# Mutating a nanobody against the side tail fibre of phage lambda

The target was side tail fibre repeat 2 of bacteriophage lambda's Stf protein, and the binder was a 113-residue nanobody.

Target sequence: MPTNYKVLGQSNPAATTATTLYTVPSATQAVVSTIVIANLTSTSATFRIAVRVAGATLANSQYVAYDITVGASDSTALTLGVTLGATDVITVYASTANLTFTAFGSEIS

Starting nanobody: EVQLVESGGGVVQPGGSLRLSCVASRIDVEDSVMAWYRQTPGNQRDWLATIAFLDYQIYADSVKGRFTVSRDNAKNTVYLQMNSLRPEDTALYYCRDLLLQYWGQGTLVTVSS

Here is the predicted structure of the unmutated complex.
Amino acid sequence: MPTNYKVLGQSNPAATTATTLYTVPSATQAVVSTIVIANLTSTSATFRIAVRVAGATLANSQYVAYDITVGASDSTALTLGVTLGATDVITVYASTANLTFTAFGSEIS
Amino acid sequence: EVQLVESGGGVVQPGGSLRLSCVASRIDVEDSVMAWYRQTPGNQRDWLATIAFLDYQIYADSVKGRFTVSRDNAKNTVYLQMNSLRPEDTALYYCRDLLLQYWGQGTLVTVSS
């Protein structure tokens, strides 16, 4: 495992609200290796994850996960390995306000 | 052939504490995302806590403030420190590797007076 792993972004979005998890800084490339999703409560929920090249307006072609279930009181981890350029955005969405998202990876500048 | 072996369960009075251990083989806990779950009869396993890279910790609301997840990389072991135990904490407790989807066999915790 690379010794320079870091938290790239964290979010607990409001229900049904597309929310930025991470924006790649200028003059930077990033690898998003893993996103951990936790459902903090006993209500099942769904999530979406979009990769928005250069922060382009959210569109269906950007989704890497769409309405995937996290069961009540459950946690899941997605191994992605997505390489991003400067200003690219990871956007998350949850059906309830009780999902947390944490992105791990590396930045190269 | 990853194996996760839980231990440390037992009988404890309400208000008491226990520390559970999960010893891993064939993986390094430092390089994975590890979690604790519990299960009562007739119910699905409930997630309790996750320890991820950089010792990042996430807790279910039901145990936040009472349970602490940690790991000792030299012993390849994940711990769950359970404080202020209640009768409703009685369950079979499992550790799990969330990246590779392995489960341990569980250790029983009984909280009764």

The nanobody began against a surface made largely of strands. Its CDR2 loop gathered around the target's Tyr5, Gln10 and Phe104. Framework residue Trp47 lay across target residues 38–40 and 73–75, making a backbone hydrogen bond with Ser73, while the nanobody's Tyr37 and Arg96 engaged the target's Asp74. Numbering is sequential along each chain rather than by an antibody scheme.

All structures and binding effects here were computed by a prediction model, not measured. Each variant was compared with the template, the best design up to that point.

## 1. Glutamine 57 to glutamate

Gln57, in the nanobody's CDR2, had no lasting contact with the target. The variant scored level with the template and was set aside. Glu57 made no steady contact either, which may be why the added charge mattered little. Elsewhere, the nanobody's Thr50 lost its hydrogen bond to the target's Ser75.

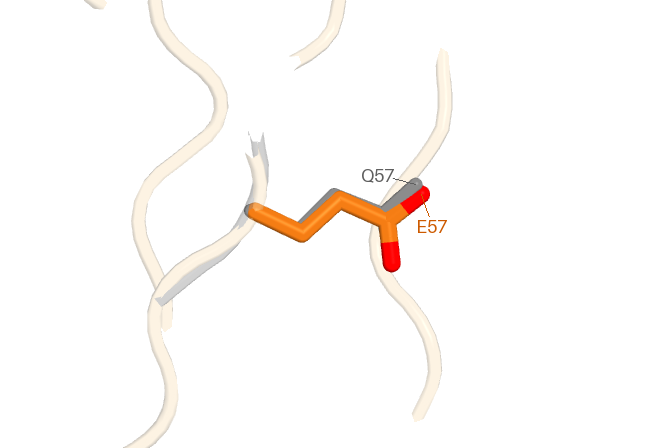
Glutamine 57 to glutamate, with no target residue near enough to draw; in close-ups the old side chain is gray, the new one orange and target residues blue. Dashes in these pictures mark polar contacts in a single prediction; the text goes by what most predictions agree on, which may be fewer bonds.

## 2. Tyrosine 59 to lysine

Tyr59 of CDR2 only grazed the target's Leu40. With lysine there, the design scored about the same, and the template stayed. Lys59 brushed Leu40 just as lightly, suggesting that neither side chain contributed much directly.

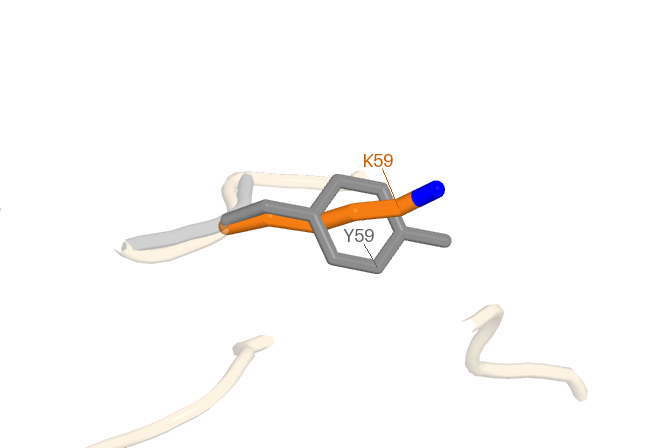
Tyrosine 59 to lysine, with no target residue close enough to show.

## 3. Leucine 98 to glutamate

Leu98 in CDR3 rested against the target's Ser75. This variant scored far below the template, and the model could not place it with confidence. One possible cause is the negative charge, which would be costly to bury and would lie near the stretch carrying the target's Asp74.

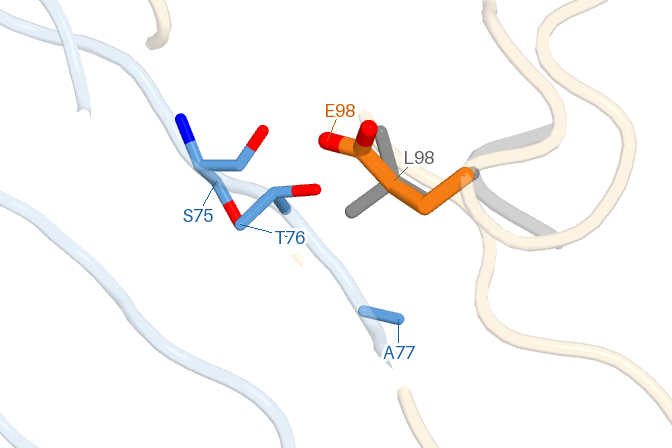
Leucine 98 to glutamate, beside target residues Ser75, Thr76 and Ala77.

## 4. Tyrosine 56 to glutamate, isoleucine 58 to leucine, leucine 98 to phenylalanine

In CDR2, Tyr56 hydrogen-bonded to the target's Gln10 and lay against Gln10, Thr102 and Phe104, while Ile58 touched the target's Val36. Leu98 in CDR3 met the target's Ser75.

Together the mutations scored far below the template, leaving no reliable pose. Trading a ring for a charge at 56 or adding bulk at 98 could each have hurt, but this variant could not separate the three changes.

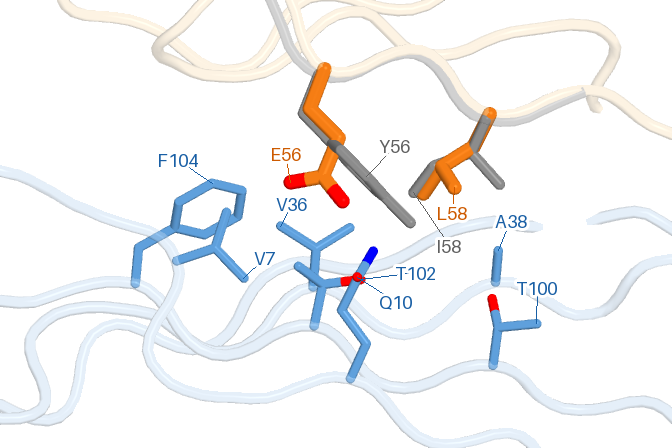
Tyrosine 56 to glutamate and isoleucine 58 to leucine, laid onto the earlier design's pose near target residues Gln10, Val36, Thr102 and Phe104.

## 5. Valine 33 to asparagine

Val33 in CDR1 made a hydrophobic contact with the target's Val36. Asparagine scored far below it, and the nanobody's position became uncertain. A polar amide may be a poor substitute for valine's compact, branched hydrocarbon here.

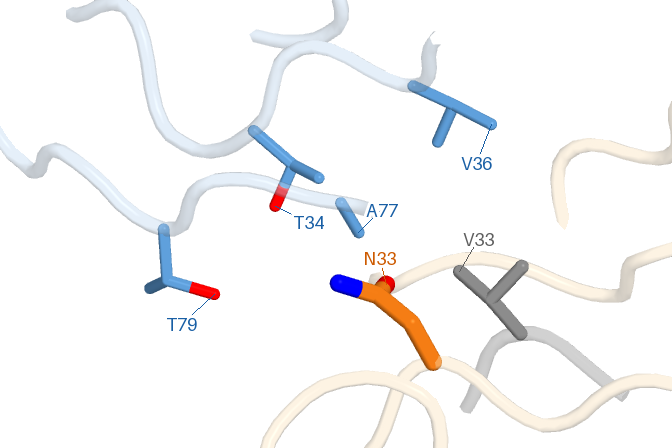
Valine 33 to asparagine, with target residues Thr34, Val36, Ala77 and Thr79.

## 6. Valine 33 to alanine

The same valine, still against the target's Val36, was shortened to alanine. Again the design scored far below the template, with no dependable pose. Since alanine is nonpolar, polarity could not explain both losses. Valine's branched shape may have filled space or supported the nanobody's own loops.

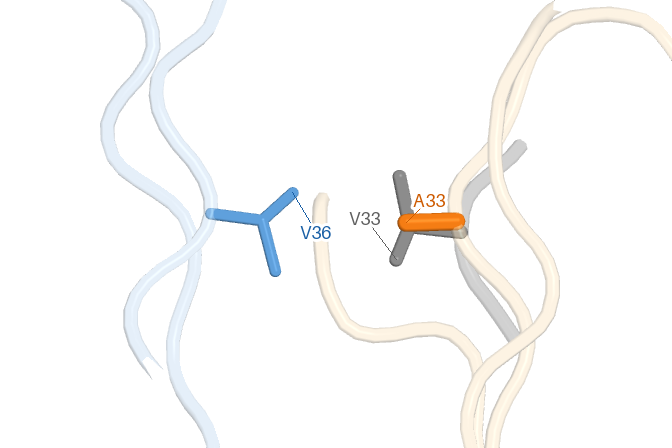
Valine 33 to alanine, next to the target's Val36.

## 7. Leucine 98 to histidine

Histidine replaced the CDR3 leucine that leaned on the target's Ser75. The result scored far below the template and could not be positioned confidently. A rigid ring may fit poorly against this strand, so charge was probably not the only way to upset the site.

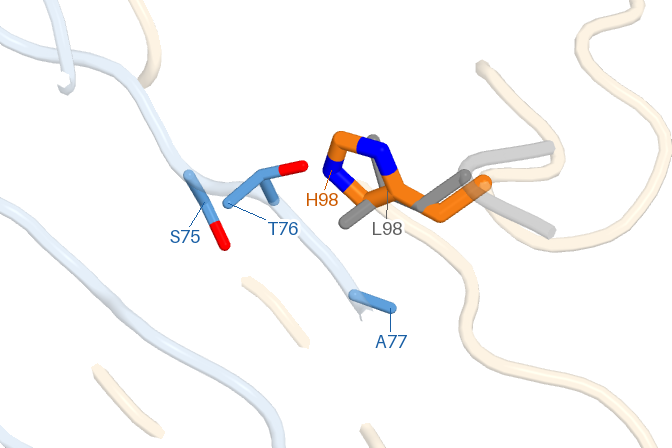
Leucine 98 to histidine, alongside target residues Ser75, Thr76 and Ala77.

## 8. Tyrosine 56 to tryptophan

Tyr56 had provided both a hydrogen bond to the target's Gln10 and packing against Gln10, Thr102 and Phe104. Tryptophan scored on a par with it and was not kept.

Trp56 still covered Thr102 and Phe104 but let go of Gln10. The nanobody's Val33 gained contact with the target's Ala77, while its Phe53 left the target's Met1 and its Asp61 lost a backbone hydrogen bond with the target's Leu40. An aromatic face seemed to matter more at 56 than the hydroxyl.

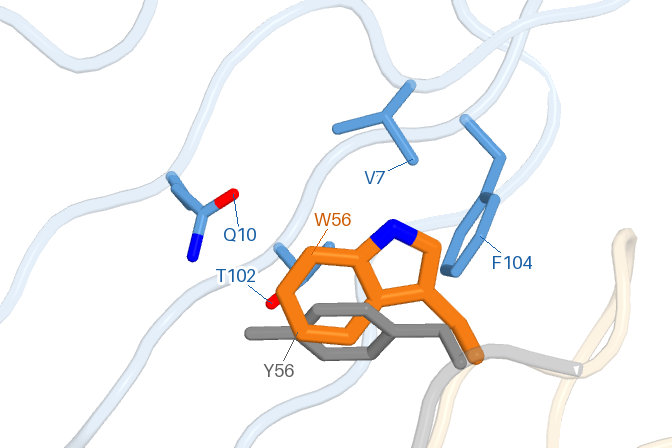
Tyrosine 56 to tryptophan, among target residues Val7, Gln10, Thr102 and Phe104.

## 9. Phenylalanine 53 to tyrosine, leucine 98 to glutamine, leucine 99 to isoleucine

Phe53 in CDR2 sat among the target's Met1, Tyr5, Thr34 and Phe104. In CDR3, Leu98 lay on the target's Ser75, and Leu99 skimmed Ala77 and Thr79. The combination scored about even with the template, which remained in place.

Tyr53 lost Met1 but kept the other packing and hydrogen-bonded to Thr34. Gln98 bonded to both the backbone and side chain of Ser75, while the nanobody's Thr50 lost its bond to that serine. Ile99 stayed peripheral. Gains and losses may have cancelled, though a neutral, flexible amide was evidently tolerated at 98.

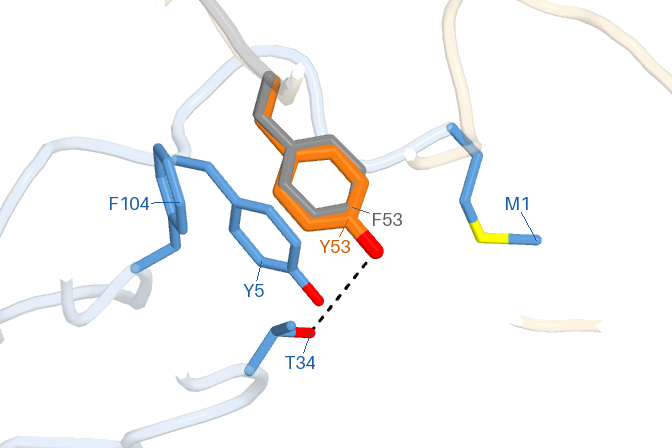
Phenylalanine 53 to tyrosine, with target residues Met1, Tyr5, Thr34 and Phe104.

## 10. Threonine 50 to glutamine

Thr50 of CDR2 hydrogen-bonded to the target's Ser75. The variant scored neither clearly above nor below the template and was not adopted. Gln50 preserved the bond, perhaps explaining the tolerance. The nanobody's Val33 slipped off the target's Val36, and Trp47 lost its packing on the target's Ser73, without evident cost.

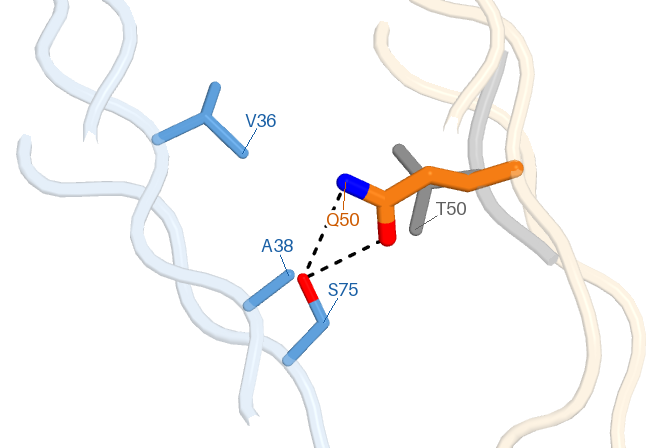
Threonine 50 to glutamine, near target residues Val36, Ala38 and Ser75.

## 11. Tyrosine 56 to phenylalanine

This mutation removed the hydroxyl from Tyr56, which bonded to the target's Gln10 while the ring lay on Gln10, Thr102 and Phe104. It scored above the template and took its place.

Phe56 kept all that packing without the hydrogen bond. The hydroxyl may not have repaid the cost of shedding its water. Tryptophan also lacked it, but had given up the packing on Gln10, which might explain why it merely tied.

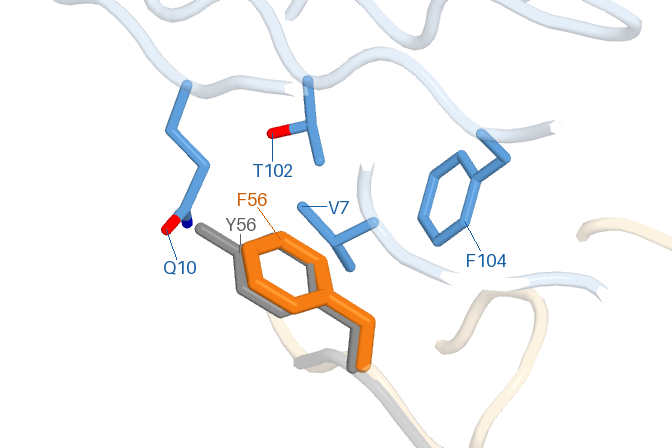
Tyrosine 56 to phenylalanine, facing target residues Val7, Gln10, Thr102 and Phe104.

## 12. Phenylalanine 53 to tyrosine, leucine 54 to glutamine, leucine 98 to glutamine

In the Phe56 template, CDR2's Phe53 touched the target's Met1, Thr34 and Phe104, and Leu54 touched Tyr5 and Lys6. Leu98 in CDR3 still met the target's Ser75. Scoring above the template, this variant carried all three mutations forward.

Tyr53 packed against the target's Thr3, Tyr5 and Phe104 and hydrogen-bonded to Thr34. Gln98 again bonded to the backbone and side chain of Ser75, while Gln54 only brushed the target. The nanobody's Asp31 gained packing and hydrogen bonds with the target's Thr3. Contacts from Val33 to the target's Val36, Trp47 to Ser73 and Thr50 to Ser75 disappeared.

The new polar contacts may have helped, but no mutation could take the credit alone. Tyr53 and Gln98 had only tied in variant 9, which had different residues at 54, 56 and 99.

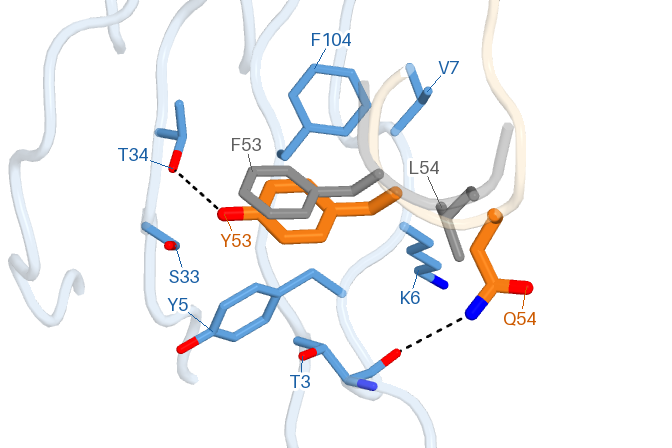
Phenylalanine 53 to tyrosine and leucine 54 to glutamine, by target residues Thr3, Tyr5, Lys6, Thr34 and Phe104.

## 13. Arginine 96 to methionine

In this template, CDR3's Arg96 only lightly touched the target's Asp74 and Ser75. Methionine scored below it and was dropped. Met96 found no steady partner, and the target's Thr3 lost a hydrogen bond from Asp31 and packing from Tyr53. A positive charge near Asp74 probably helped even without close contact.

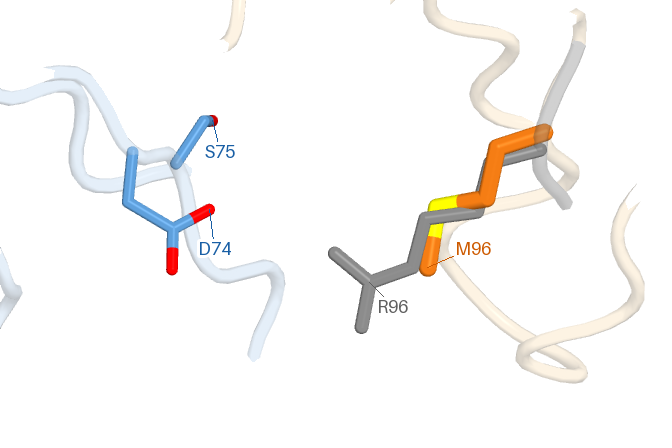
Arginine 96 to methionine, near the target's Asp74 and Ser75.

## 14. Tyrosine 59 to lysine

The mutation from variant 2 returned, with Tyr59 still just brushing the target's Leu40. This time the design scored above the template and replaced it. Lys59 also only grazed Leu40, and the nanobody's Asp31 lost its packing on the target's Thr3. The contacts did not explain the gain.

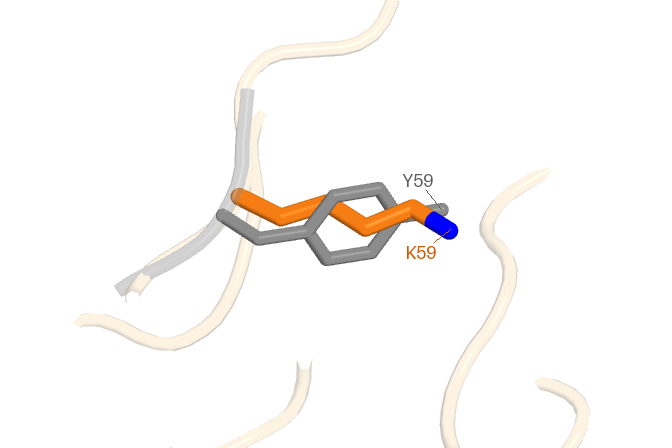
Tyrosine 59 to lysine, with no target residue within drawing range.

## 15. Tyrosine 53 to glutamate

Tyr53 packed against the target's Thr3, Tyr5 and Phe104 and hydrogen-bonded to Thr34. The glutamate variant scored far below the template.

Glu53 bonded to Tyr5 and Thr34 and still touched Tyr5, but left Thr3 and Phe104. Among other shifts, the nanobody's Phe56 came off the target's Gln10, and Tyr37 lost its bond to the backbone of the target's Ser75. Hydrogen bonds apparently could not replace a ring against Phe104.

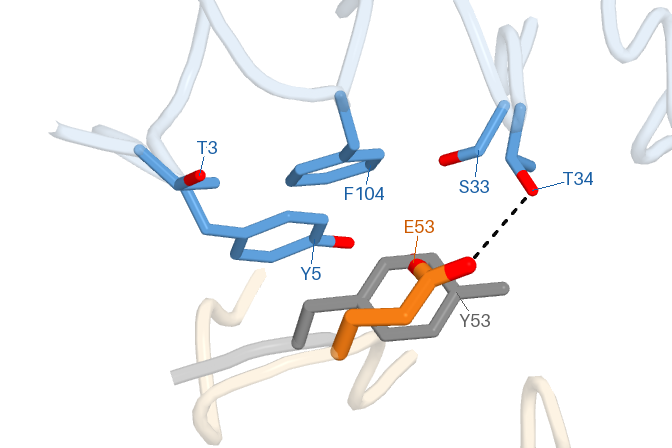
Tyrosine 53 to glutamate, with target residues Thr3, Tyr5, Ser33, Thr34 and Phe104.

## 16. Phenylalanine 56 to proline

Phe56 now lay against the target's Val7, Gln10 and Phe104. With proline, the design scored far below the template. Pro56 reached only Phe104, and neighbouring Tyr53 lost its hold on the target's Thr34 and Phe104. New contacts from the nanobody's Trp47, Gln54 and Ile58 did not compensate. Proline removed the aromatic surface and may also have distorted CDR2.

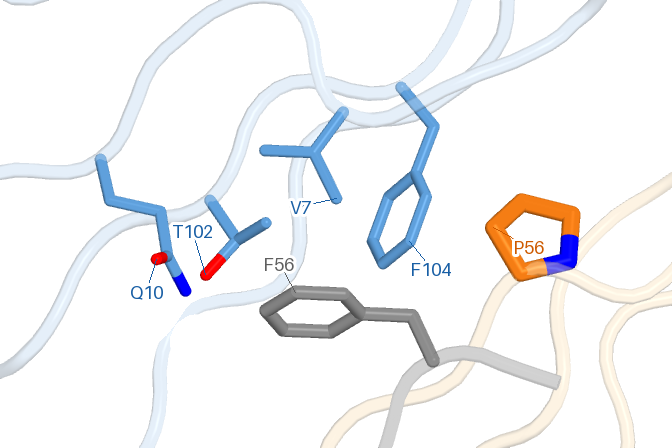
Phenylalanine 56 to proline, beside target residues Val7, Gln10, Thr102 and Phe104.

## 17. Methionine 34 to leucine

The nanobody's Met34, in CDR1, had no persistent target contact. Leucine scored below it, so the template stood. Leu34 made no steady contact either, leaving the loss unexplained by the interface. This position usually points into a nanobody's core, so altered internal packing was one possibility.

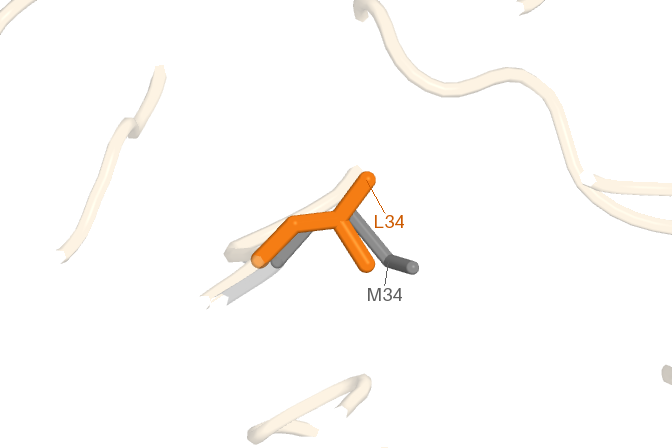
Methionine 34 to leucine, with no target residue close enough to appear.

## What this target wants from a binder

The best design was variant 14, carrying Tyr53, Gln54, Phe56, Lys59 and Gln98. It scored far above the start, with a confidently predicted interface.

Final nanobody: EVQLVESGGGVVQPGGSLRLSCVASRIDVEDSVMAWYRQTPGNQRDWLATIAYQDFQIKADSVKGRFTVSRDNAKNTVYLQMNSLRPEDTALYYCRDQLLQYWGQGTLVTVSS

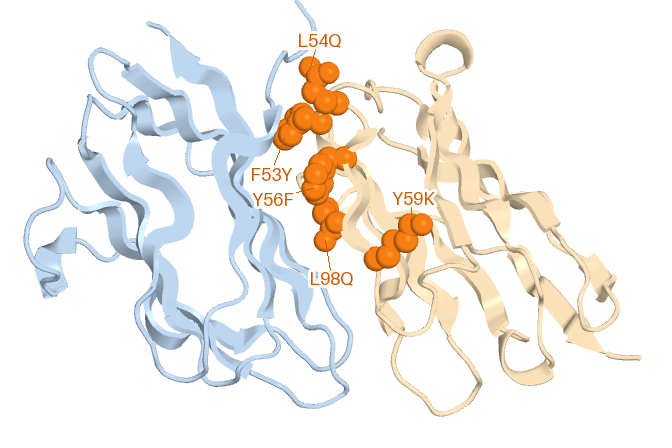
The final complex, with the target pale blue, the nanobody pale orange and side chains that differ from the start as orange spheres.

The predictions favor aromatic rings at binder positions 53 and 56, around the target's Phe104. Phenylalanine did best at 56, also reaching the target's Val7 and Gln10, while tyrosine at 53 combined packing with a hydrogen bond to the target's Thr34. Nearby, the binder's Ala52 and Ile58 supplied nonpolar contacts, and Glu30 and Asp31 met the target's N-terminal loop.

Along target residues 73–75, the predictions favor polar partners: a positive Arg96, which formed a salt bridge with Asp74 in the final model, and a neutral, flexible side chain at 98, where glutamine bonded to Ser75. Framework residues Tyr37 and Trp47 also gripped this stretch, though neither was mutated.

The models argue for keeping the binder's Val33 and Met34, although neither was a steady contact in the final interface. They argue against glutamate at 53, proline at 56, glutamate or histidine at 98, and giving up the charge at 96.